# Substitutions in a nanobody against an anti-sigma factor antagonist

A lone phenylalanine stood on a helix at the target site, among aliphatic side chains, several serines and a loop tyrosine. The target was an anti-sigma factor antagonist from the Bacteroidota/Chlorobiota group, or possibly one domain of it, and the binder was a 113-residue nanobody. Nothing was tested at the bench, so all structures and binding effects here are a model's predictions.

Target sequence: MLTIDHISDGVIRLSGRFDAAQADMAMKELENVSDDTTLDFEELAYISSMGLGILIKTHKQLQEKGKVMRIINVNKHIKDVFRFTSLDKIFKIE

Starting nanobody: QVQLVESGGGLVQPGRSLRLSCAASGYTLSDSIVAWYRQAPGKQRELVASIINPDYPNYADSVKGRFTISRDNGKNTVYLQMNSLKPEDTAVYYCNVVQDNYWGQGTQVTVSS

A model of the two together, with the target as the first chain:
């Protein structure tokens, strides 16, 4: 459903569907990030309201430490979701 | 079959309030991103408010401080509380499930003295 892979230093790939069923696992994986982090969405097809909430929490945690959360390789569907929620004004995308 | 049904529209005087409801059937809203859009005659449909979860509503600048979006998952319903209404708020208001692009039929709001 959702897989989270650490593919290199500071780069984490999310693959599949980021929905409420994956929330507990995703929160545990992302709660430990403490430095500049790039989230690679190349294989991410879907994100729900719970998934967006977790991204917002992770962004705030890093921002409070003076660190950056960057998102790359976002498909058109998810770009539209970011735009319609104004998260494109908050997240560093691409 | 998925249905989104807006209600609560009407004719009101400037400065008054209305509460719009968007009730879903055949679809569970609890993990959805829900948005309210409006369209005035001759204008493009515009985003009014969206809600990711209770801590993360988002509002267009023109309604910020006057409108409040909320959801009640127990009733499978999203609300738009519209205070201090102005004539420029006159429009058909639509509920939308963003991820799956479901739309309601709209409810008319008319603000006129």
């Amino acid at each position: 459903m959702l897989t989270i892979d650490h593919i290199s230093d500071g780069v984490i790939r999310l693959s599949g569907r980021f929905d409420a069923a994956q929330a507990d696992m995703a929160m545990k994986e992302l709660e430990n990030v403490s430095d500049d982090t790039t989230l690679d969405f190349e294989e991410l097809a879907y994100i729900s309201s719970m998934g967006l909430g977790i991204l917002i929490k992770t962004h705030k945690q890093l921002q409070e430490k003076g660190k950056v959360m960057r998102i790359i390789n976002v498909n058109k569907h998810i770009k539209d979701v970011f735009r319609f929620t104004s998260l494109d004004k908050i997240f560093k995308i691409e | 079959q998925v249905q989104l049904v807006e209600s609560g529209g009407g004719l009101v005087q400037p400065g008054r309030s209305l509460r719009l409801s968007c009730a879903a059937s055949g679809y569970t809203l609890s993990d959805s991103i829900v948005a309210w859009y409006r369209q005035a005659p001759g204008k493009q449909r515009e985003l009014v408010a969206s809600i990711i979860n209770p801590d993360y509503p988002n509002y267009a600048d023109s309604v910020k401080g006057r409108f409040t979006i909320s959801r009640d998952n127990g009733k499978n319903t999203v609300y738009l509380q519209m205070n201090s209404l102005k004539p420029e708020d006159t429009a058909v208001y639509y509920c939308n499930v963003v991820q799956d692009n479901y739309w309601g039929q709209g409810t008319q709001v008319t603000v006129s003295s």

Numbering runs sequentially along each chain and follows no antibody scheme. Every substitution was made in the binder, and each step was built on and compared with the reference, meaning the best design up to that point.

## Step 1: I52V + Y56F + V98I

In CDR2, binder I52 lay against target S49, L52, T85 and L87, and binder Y56 against target I56. V98 in CDR3 met target V81 and F84. The three substitutions were predicted to favor complex formation, and the variant became the reference.

Binder V52 lost target L87 but gained a backbone hydrogen bond to target S49, while binder I98 kept the same partners. Binder F56 now reached target L87 and I90 as well as I56. Removing the hydroxyl may have let the ring settle into this hydrophobic patch, although no substitution was tested alone.

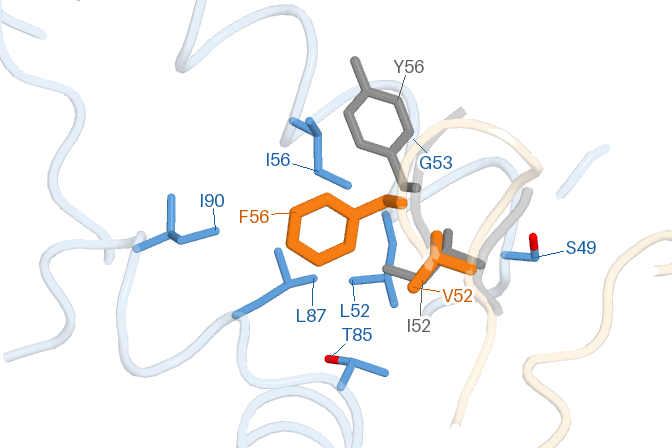
I52V and Y56F near target S49, L52, I56, L87 and I90, with old side chains gray, new ones orange and target residues blue. The close-ups each come from a single predicted structure, whose polar contacts are dashed; a bond that most other predictions lack is treated as absent in the text.

## Step 2: F56I + N58S

Binder F56 covered target I56, L87 and I90, and binder N58 rested on target T85 while hydrogen-bonding to S86. With both replaced, the binder was expected to grip the target far more loosely than the reference did.

No reliable binding pose emerged. A branched isoleucine may not span the patch as a ring does, but the two effects could not be separated.

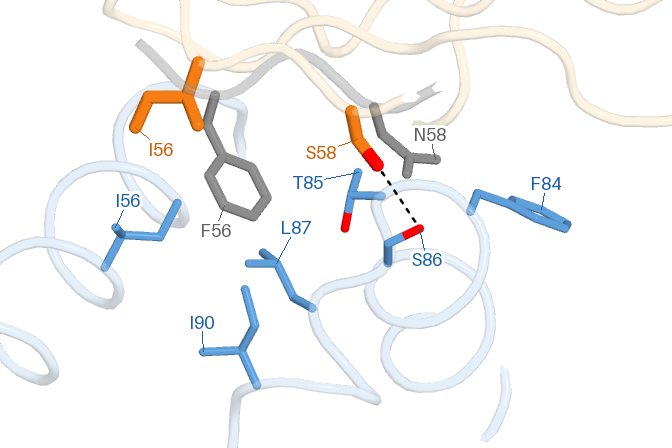
F56I and N58S with target I56, T85, S86, L87 and I90.

## Step 3: T28I + N58G

Binder T28 in CDR1 had no consistent partner, whereas binder N58 engaged target T85 and S86. Of the two designs, the better predicted binder was the reference, by a wide margin.

The variant could not be placed with confidence. Glycine offers no side chain to bond with target S86 and makes the backbone more flexible. Either could have mattered, as could T28I.

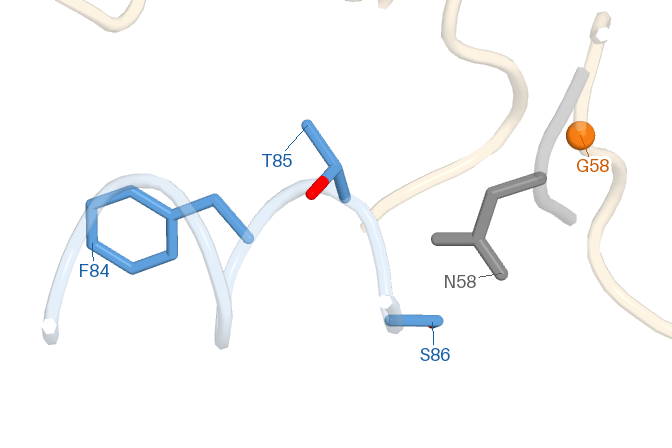
N58G beside target F84, T85 and S86.

## Step 4: S30N + S32E + F56Y

Binder S30 made no lasting contact, binder S32 grazed target S49, and binder F56 occupied the hydrophobic patch. In the model, this combination disfavored complex formation.

Binder N30 remained uninvolved, and binder E32 gained a hydrogen bond to target Y46. The restored tyrosine touched only target I56, as it had at the start. Losing target L87 and I90 plausibly outweighed the new bond, though the glutamate may have carried its own cost.

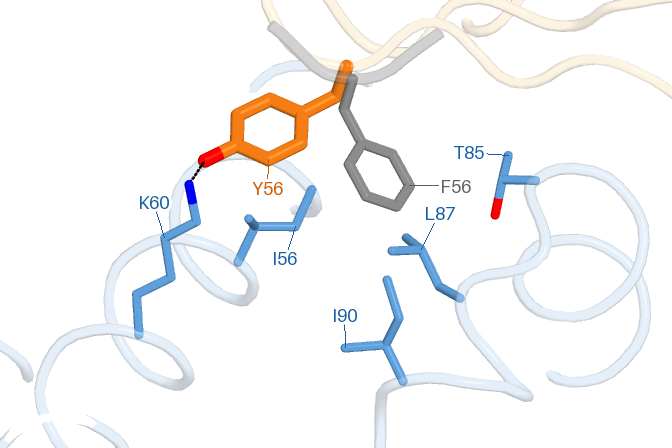
F56Y with target I56, K60, L87 and I90.

## Step 5: D31T + F56L + Q99R

Binder D31 hydrogen-bonded to target S48 and to the backbone of A20 and M50, and its own backbone paired with that of target S49. Binder F56 lay on its patch, and binder Q99 against target Y46. After these substitutions, the computed grip was much looser than that of the reference.

There was no dependable pose to inspect. Threonine lacks the carboxylate that probably organized the polar network, but the lost ring and the added positive charge were also possible causes.

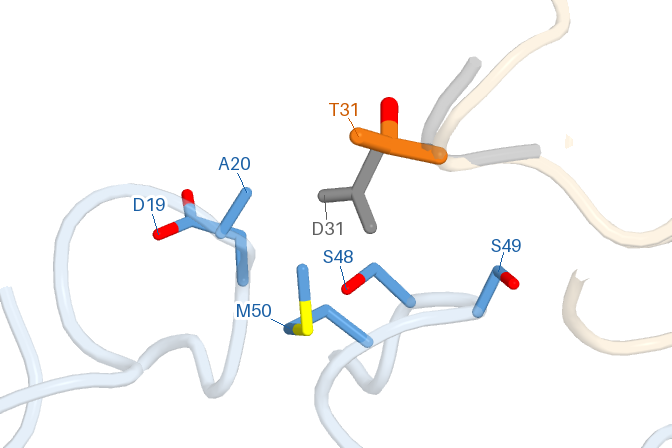
D31T, laid onto the reference pose, near target A20, S48, S49 and M50.

## Step 6: S30G + I33L

Binder S30 had no stable partner, while binder I33 sat against target S49 and L52. Between variant and reference, the prediction strongly preferred the reference.

The variant's placement was uncertain. Leucine is about as hydrophobic as isoleucine but branches farther from the backbone, so shape may matter here. Alternatively, the glycine may have loosened CDR1.

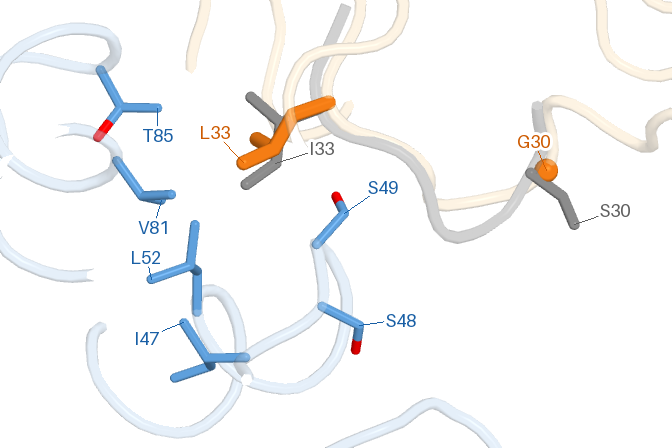
I33L and S30G with target S48, S49, L52 and V81.

## Step 7: D55E

Binder D55 in CDR2 made no persistent contact with the target. Lengthening it to glutamate was predicted to leave complex formation essentially unaffected, and the reference was kept.

Binder E55 just reached target K60. The charges are complementary, but such a glancing encounter, probably exposed to water, would be worth little.

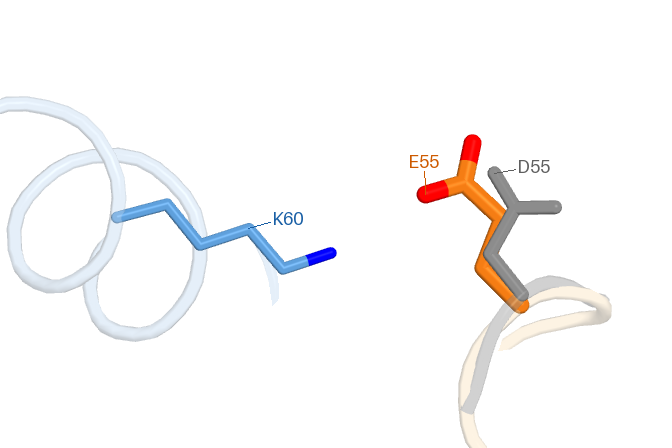
D55E beside target K60.

## Step 8: D31Q

Binder D31 held its hydrogen bonds to target A20, S48, S49 and M50. Once it became glutamine, the binder was expected to hold the target far more loosely than the reference did.

This substitution alone left the complex without a trustworthy pose. A short, charged aspartate is well suited to accepting hydrogen bonds from backbone amides at the start of a helix. Glutamine, longer and neutral, probably could not reproduce that arrangement.

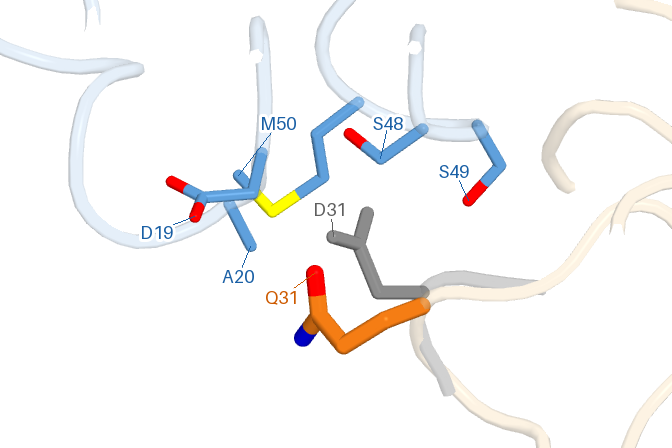
D31Q among target D19, A20, S48, S49 and M50.

## Step 9: I33L + N53H + N58T

Binder I33 contacted target S49 and L52, binder N53 brushed target G53, and binder N58 engaged target T85 and S86. Of the pair, the reference was by far the better computed binder.

No convincing complex was obtained. I33L had now appeared in two large losses, which made it a suspect without isolating it. A histidine facing the helix at target G53 might also have been too bulky.

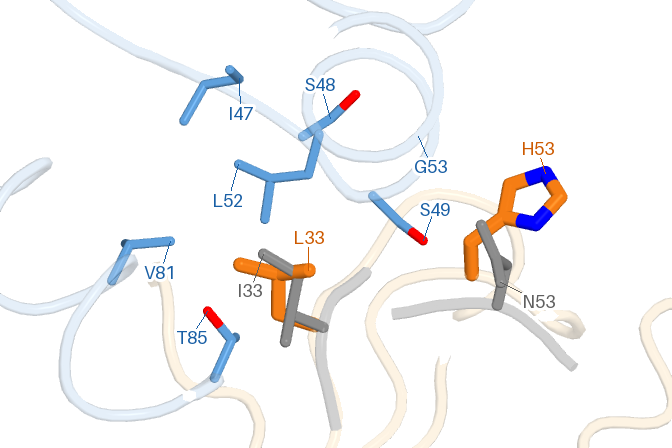
I33L and N53H with target S49, L52 and G53.

## Step 10: V52W

Binder V52 nestled against target S49, L52 and T85, with a backbone hydrogen bond to S49. Tryptophan here was predicted to strongly disfavor complex formation.

The binder no longer had a well-defined position. The space that had housed valine or isoleucine was probably too small for an indole, which would have pushed the surrounding contacts apart.

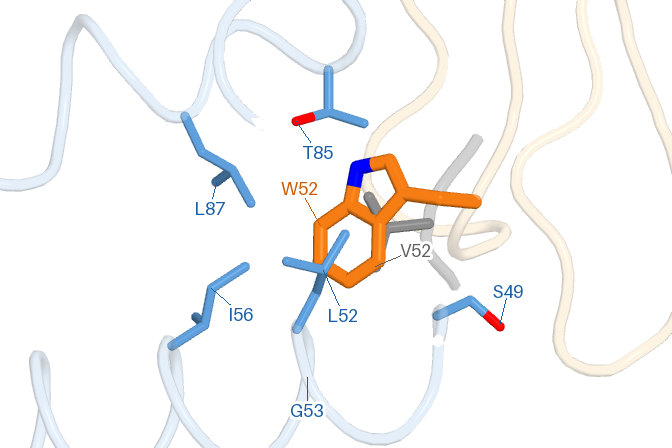
V52W with target S49, L52, T85 and L87.

## Step 11: I33F + V52L + N53L

Binder I33 and V52 shared target S49 and L52, and binder N53 lightly met target G53. With all three changed, the modelled grip was far weaker than the reference's.

The new contacts could not be assigned reliably. Enlarging two side chains that faced the same target residues may have overfilled the middle of the interface.

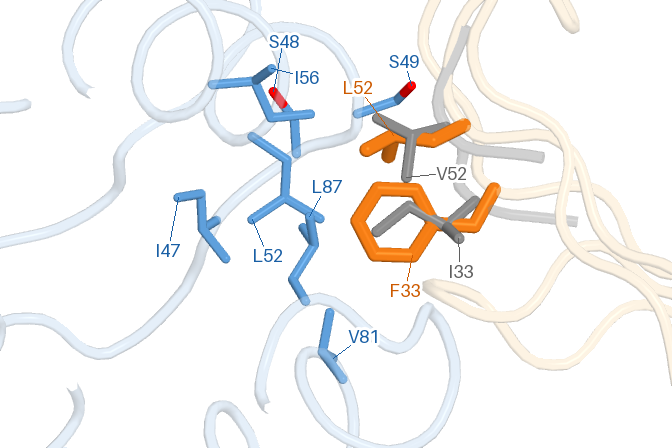
I33F and V52L near target S49, L52, I56 and V81.

## Step 12: I33N + S50L

Binder I33 leaned on target S49 and L52, and binder S50 hydrogen-bonded to the backbone of target F84. The better predicted binder of the two was the reference, and the gap was large.

The variant's pose was unresolved. Asparagine put a polar group where a target leucine had been covered, while S50L traded a hydroxyl for bulk. Either mismatch could have been responsible.

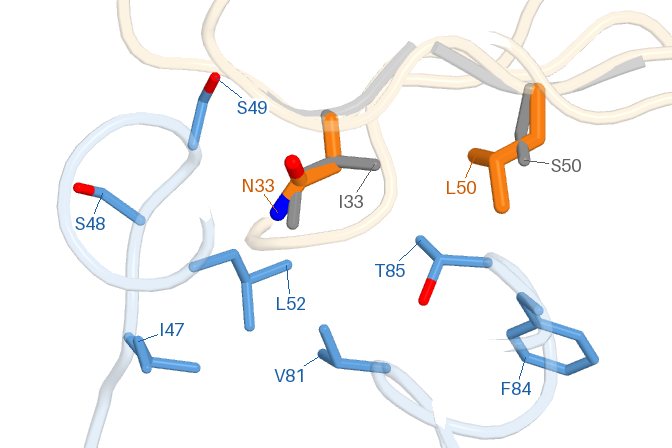
I33N and S50L, superimposed on the reference pose, with target S49, L52, F84 and T85.

## Step 13: D31Q + S50L + F56H

Binder D31 bonded around target S48, binder S50 to the backbone of target F84, and binder F56 covered target I56, L87 and I90. Together, the substitutions were computed to disfavor complex formation heavily.

No credible pose was found. D31Q had done as much alone, so this step said little about the other two.

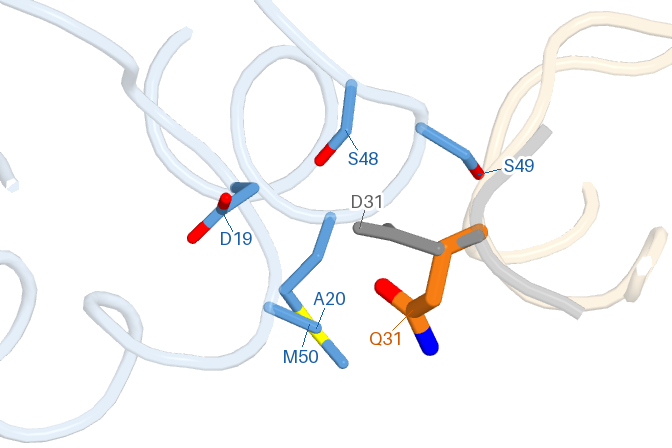
D31Q, overlaid on the reference pose, beside target A20, S48, S49 and M50.

## Step 14: F56S

The ring of binder F56 spanned target I56, L87 and I90. With serine in its place, the binder was predicted to grip much more loosely than the reference.

The model could not settle on a complex. This single substitution showed that the position mattered in its own right, presumably because a small polar side chain left the three aliphatic residues uncovered.

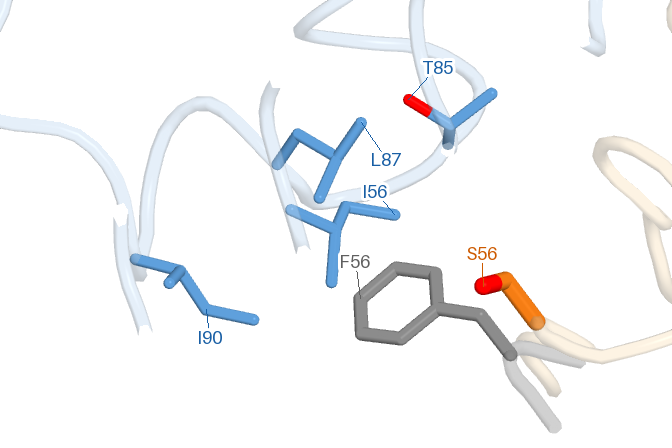
F56S, placed on the reference pose, with target I56, T85, L87 and I90.

## Step 15: S50T + N58H

Binder S50 bonded to the backbone of target F84, while binder N58 touched target T85 and bonded to S86. Of the two designs, the reference was modelled as the better binder.

Binder T50 lost the backbone bond and only skimmed target F84 and T85. Binder H58 still bonded to target S86 and lay against it instead of T85. Extra bulk at either position may have disturbed the fit along this stretch.

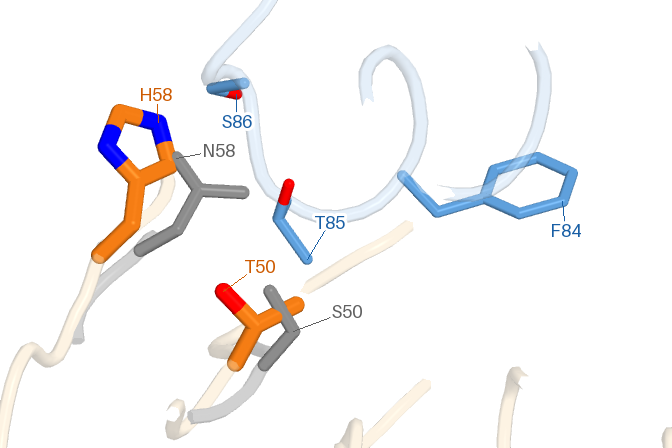
N58H and S50T beside target F84, T85 and S86.

## Step 16: S32A

Binder S32, between D31 and I33 in CDR1, made only marginal contact with target S49. Alanine was predicted to strongly favor complex formation, and the variant became the reference.

Binder A32 touched target S49 just as faintly, so the local contacts did not explain the gain. Elsewhere, binder D100 in CDR3 now lay against target Y46 and hydrogen-bonded to it. Removing the hydroxyl may have let the loops seat differently, or avoided burying an unpaired polar group.

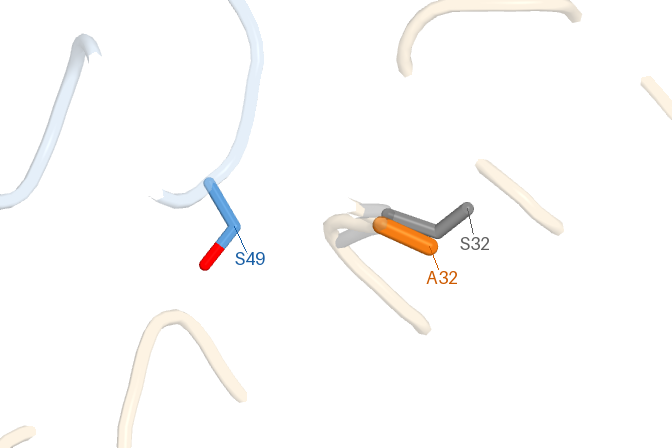
S32A next to target S49.

## Step 17: P57K + N58S

Binder P57 had no regular partner. Binder N58 touched target T85 and bonded to S86 and, in this reference, to the backbone of target F84. Once both were replaced, the binder was expected to grip more tightly than the reference, and both substitutions were carried forward.

Binder K57 made no consistent contact, and binder S58 kept only the bond to target S86, so the contacts did not account for the improvement. Replacing proline may have relaxed CDR2. That N58S was tolerated here pointed toward F56I as the problem in step 2, although the surrounding sequence differed.

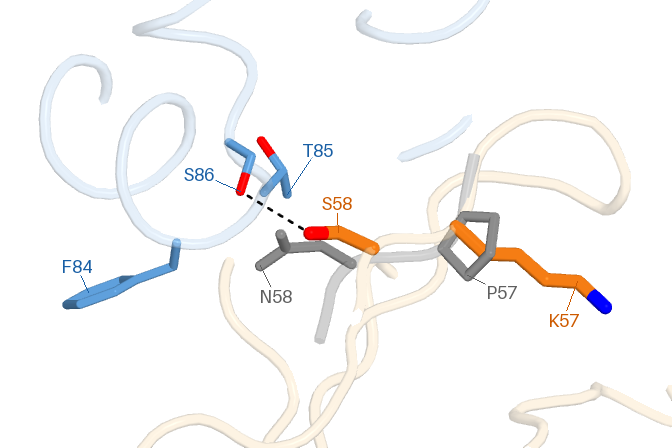
N58S and P57K with target F84, T85 and S86.

## Step 18: A32I + S50Y + Q99K

Binder A32 grazed target S49, and binder S50 now only brushed target F84 and T85. Binder Q99 rested on target Y46 and bonded through its backbone to target H77. Between the two designs, the far better predicted binder was the reference.

The variant had no reliable placement. Positions 32 and 50 may have had little spare room despite their light contacts, though Q99K could also have contributed.

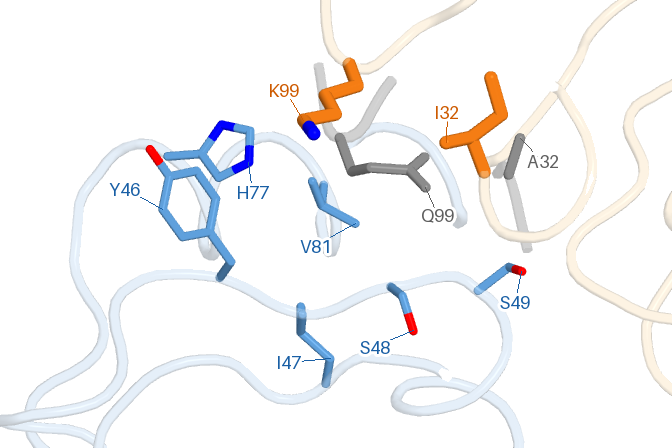
Q99K and A32I near target Y46, S49 and H77.

## The resulting design

The best design came from step 17 and carried S32A + I52V + Y56F + P57K + N58S + V98I. It was predicted to bind far better than the starting nanobody, and its interface was modelled with confidence.

Final sequence: QVQLVESGGGLVQPGRSLRLSCAASGYTLSDAIVAWYRQAPGKQRELVASIVNPDFKSYADSVKGRFTISRDNGKNTVYLQMNSLKPEDTAVYYCNVIQDNYWGQGTQVTVSS

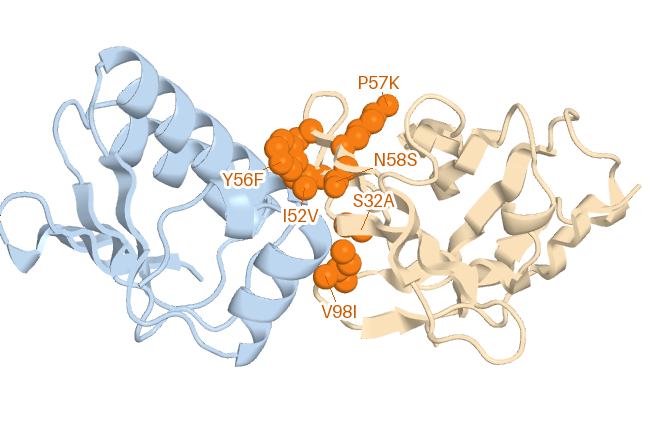
The whole final complex, with the target pale blue, the binder pale orange and side chains that differ from the start as orange spheres.

## What this target wants from a binder

The predictions favored a short polar anchor beside closely fitted hydrophobic side chains. The anchor was aspartate at binder position 31, bonded to target S48 and the backbone of A20 and M50. Phenylalanine was preferred at binder position 56, where it covered target I56, L87 and I90. Compact, beta-branched binder residues completed the core, with I33 and V52 against target S49 and L52, and I98 against target V81 and F84. Binder framework residue L47 also met that phenylalanine.

Around this core, the favored binder had alanine at 32, serine at 50, and a serine at 58 that bonded to target S86. Its Q99 and D100 engaged target Y46, and the Q99 backbone bonded to target H77.

The clearest things to avoid, each predicted from a single substitution, were glutamine at binder position 31, tryptophan at 52 and serine at 56. Every variant that replaced binder I33 or Q99, or enlarged position 32 or 50, also fared worse, though always alongside other substitutions. Overall, the predictions rewarded small adjustments of shape and polarity more than large additions of bulk.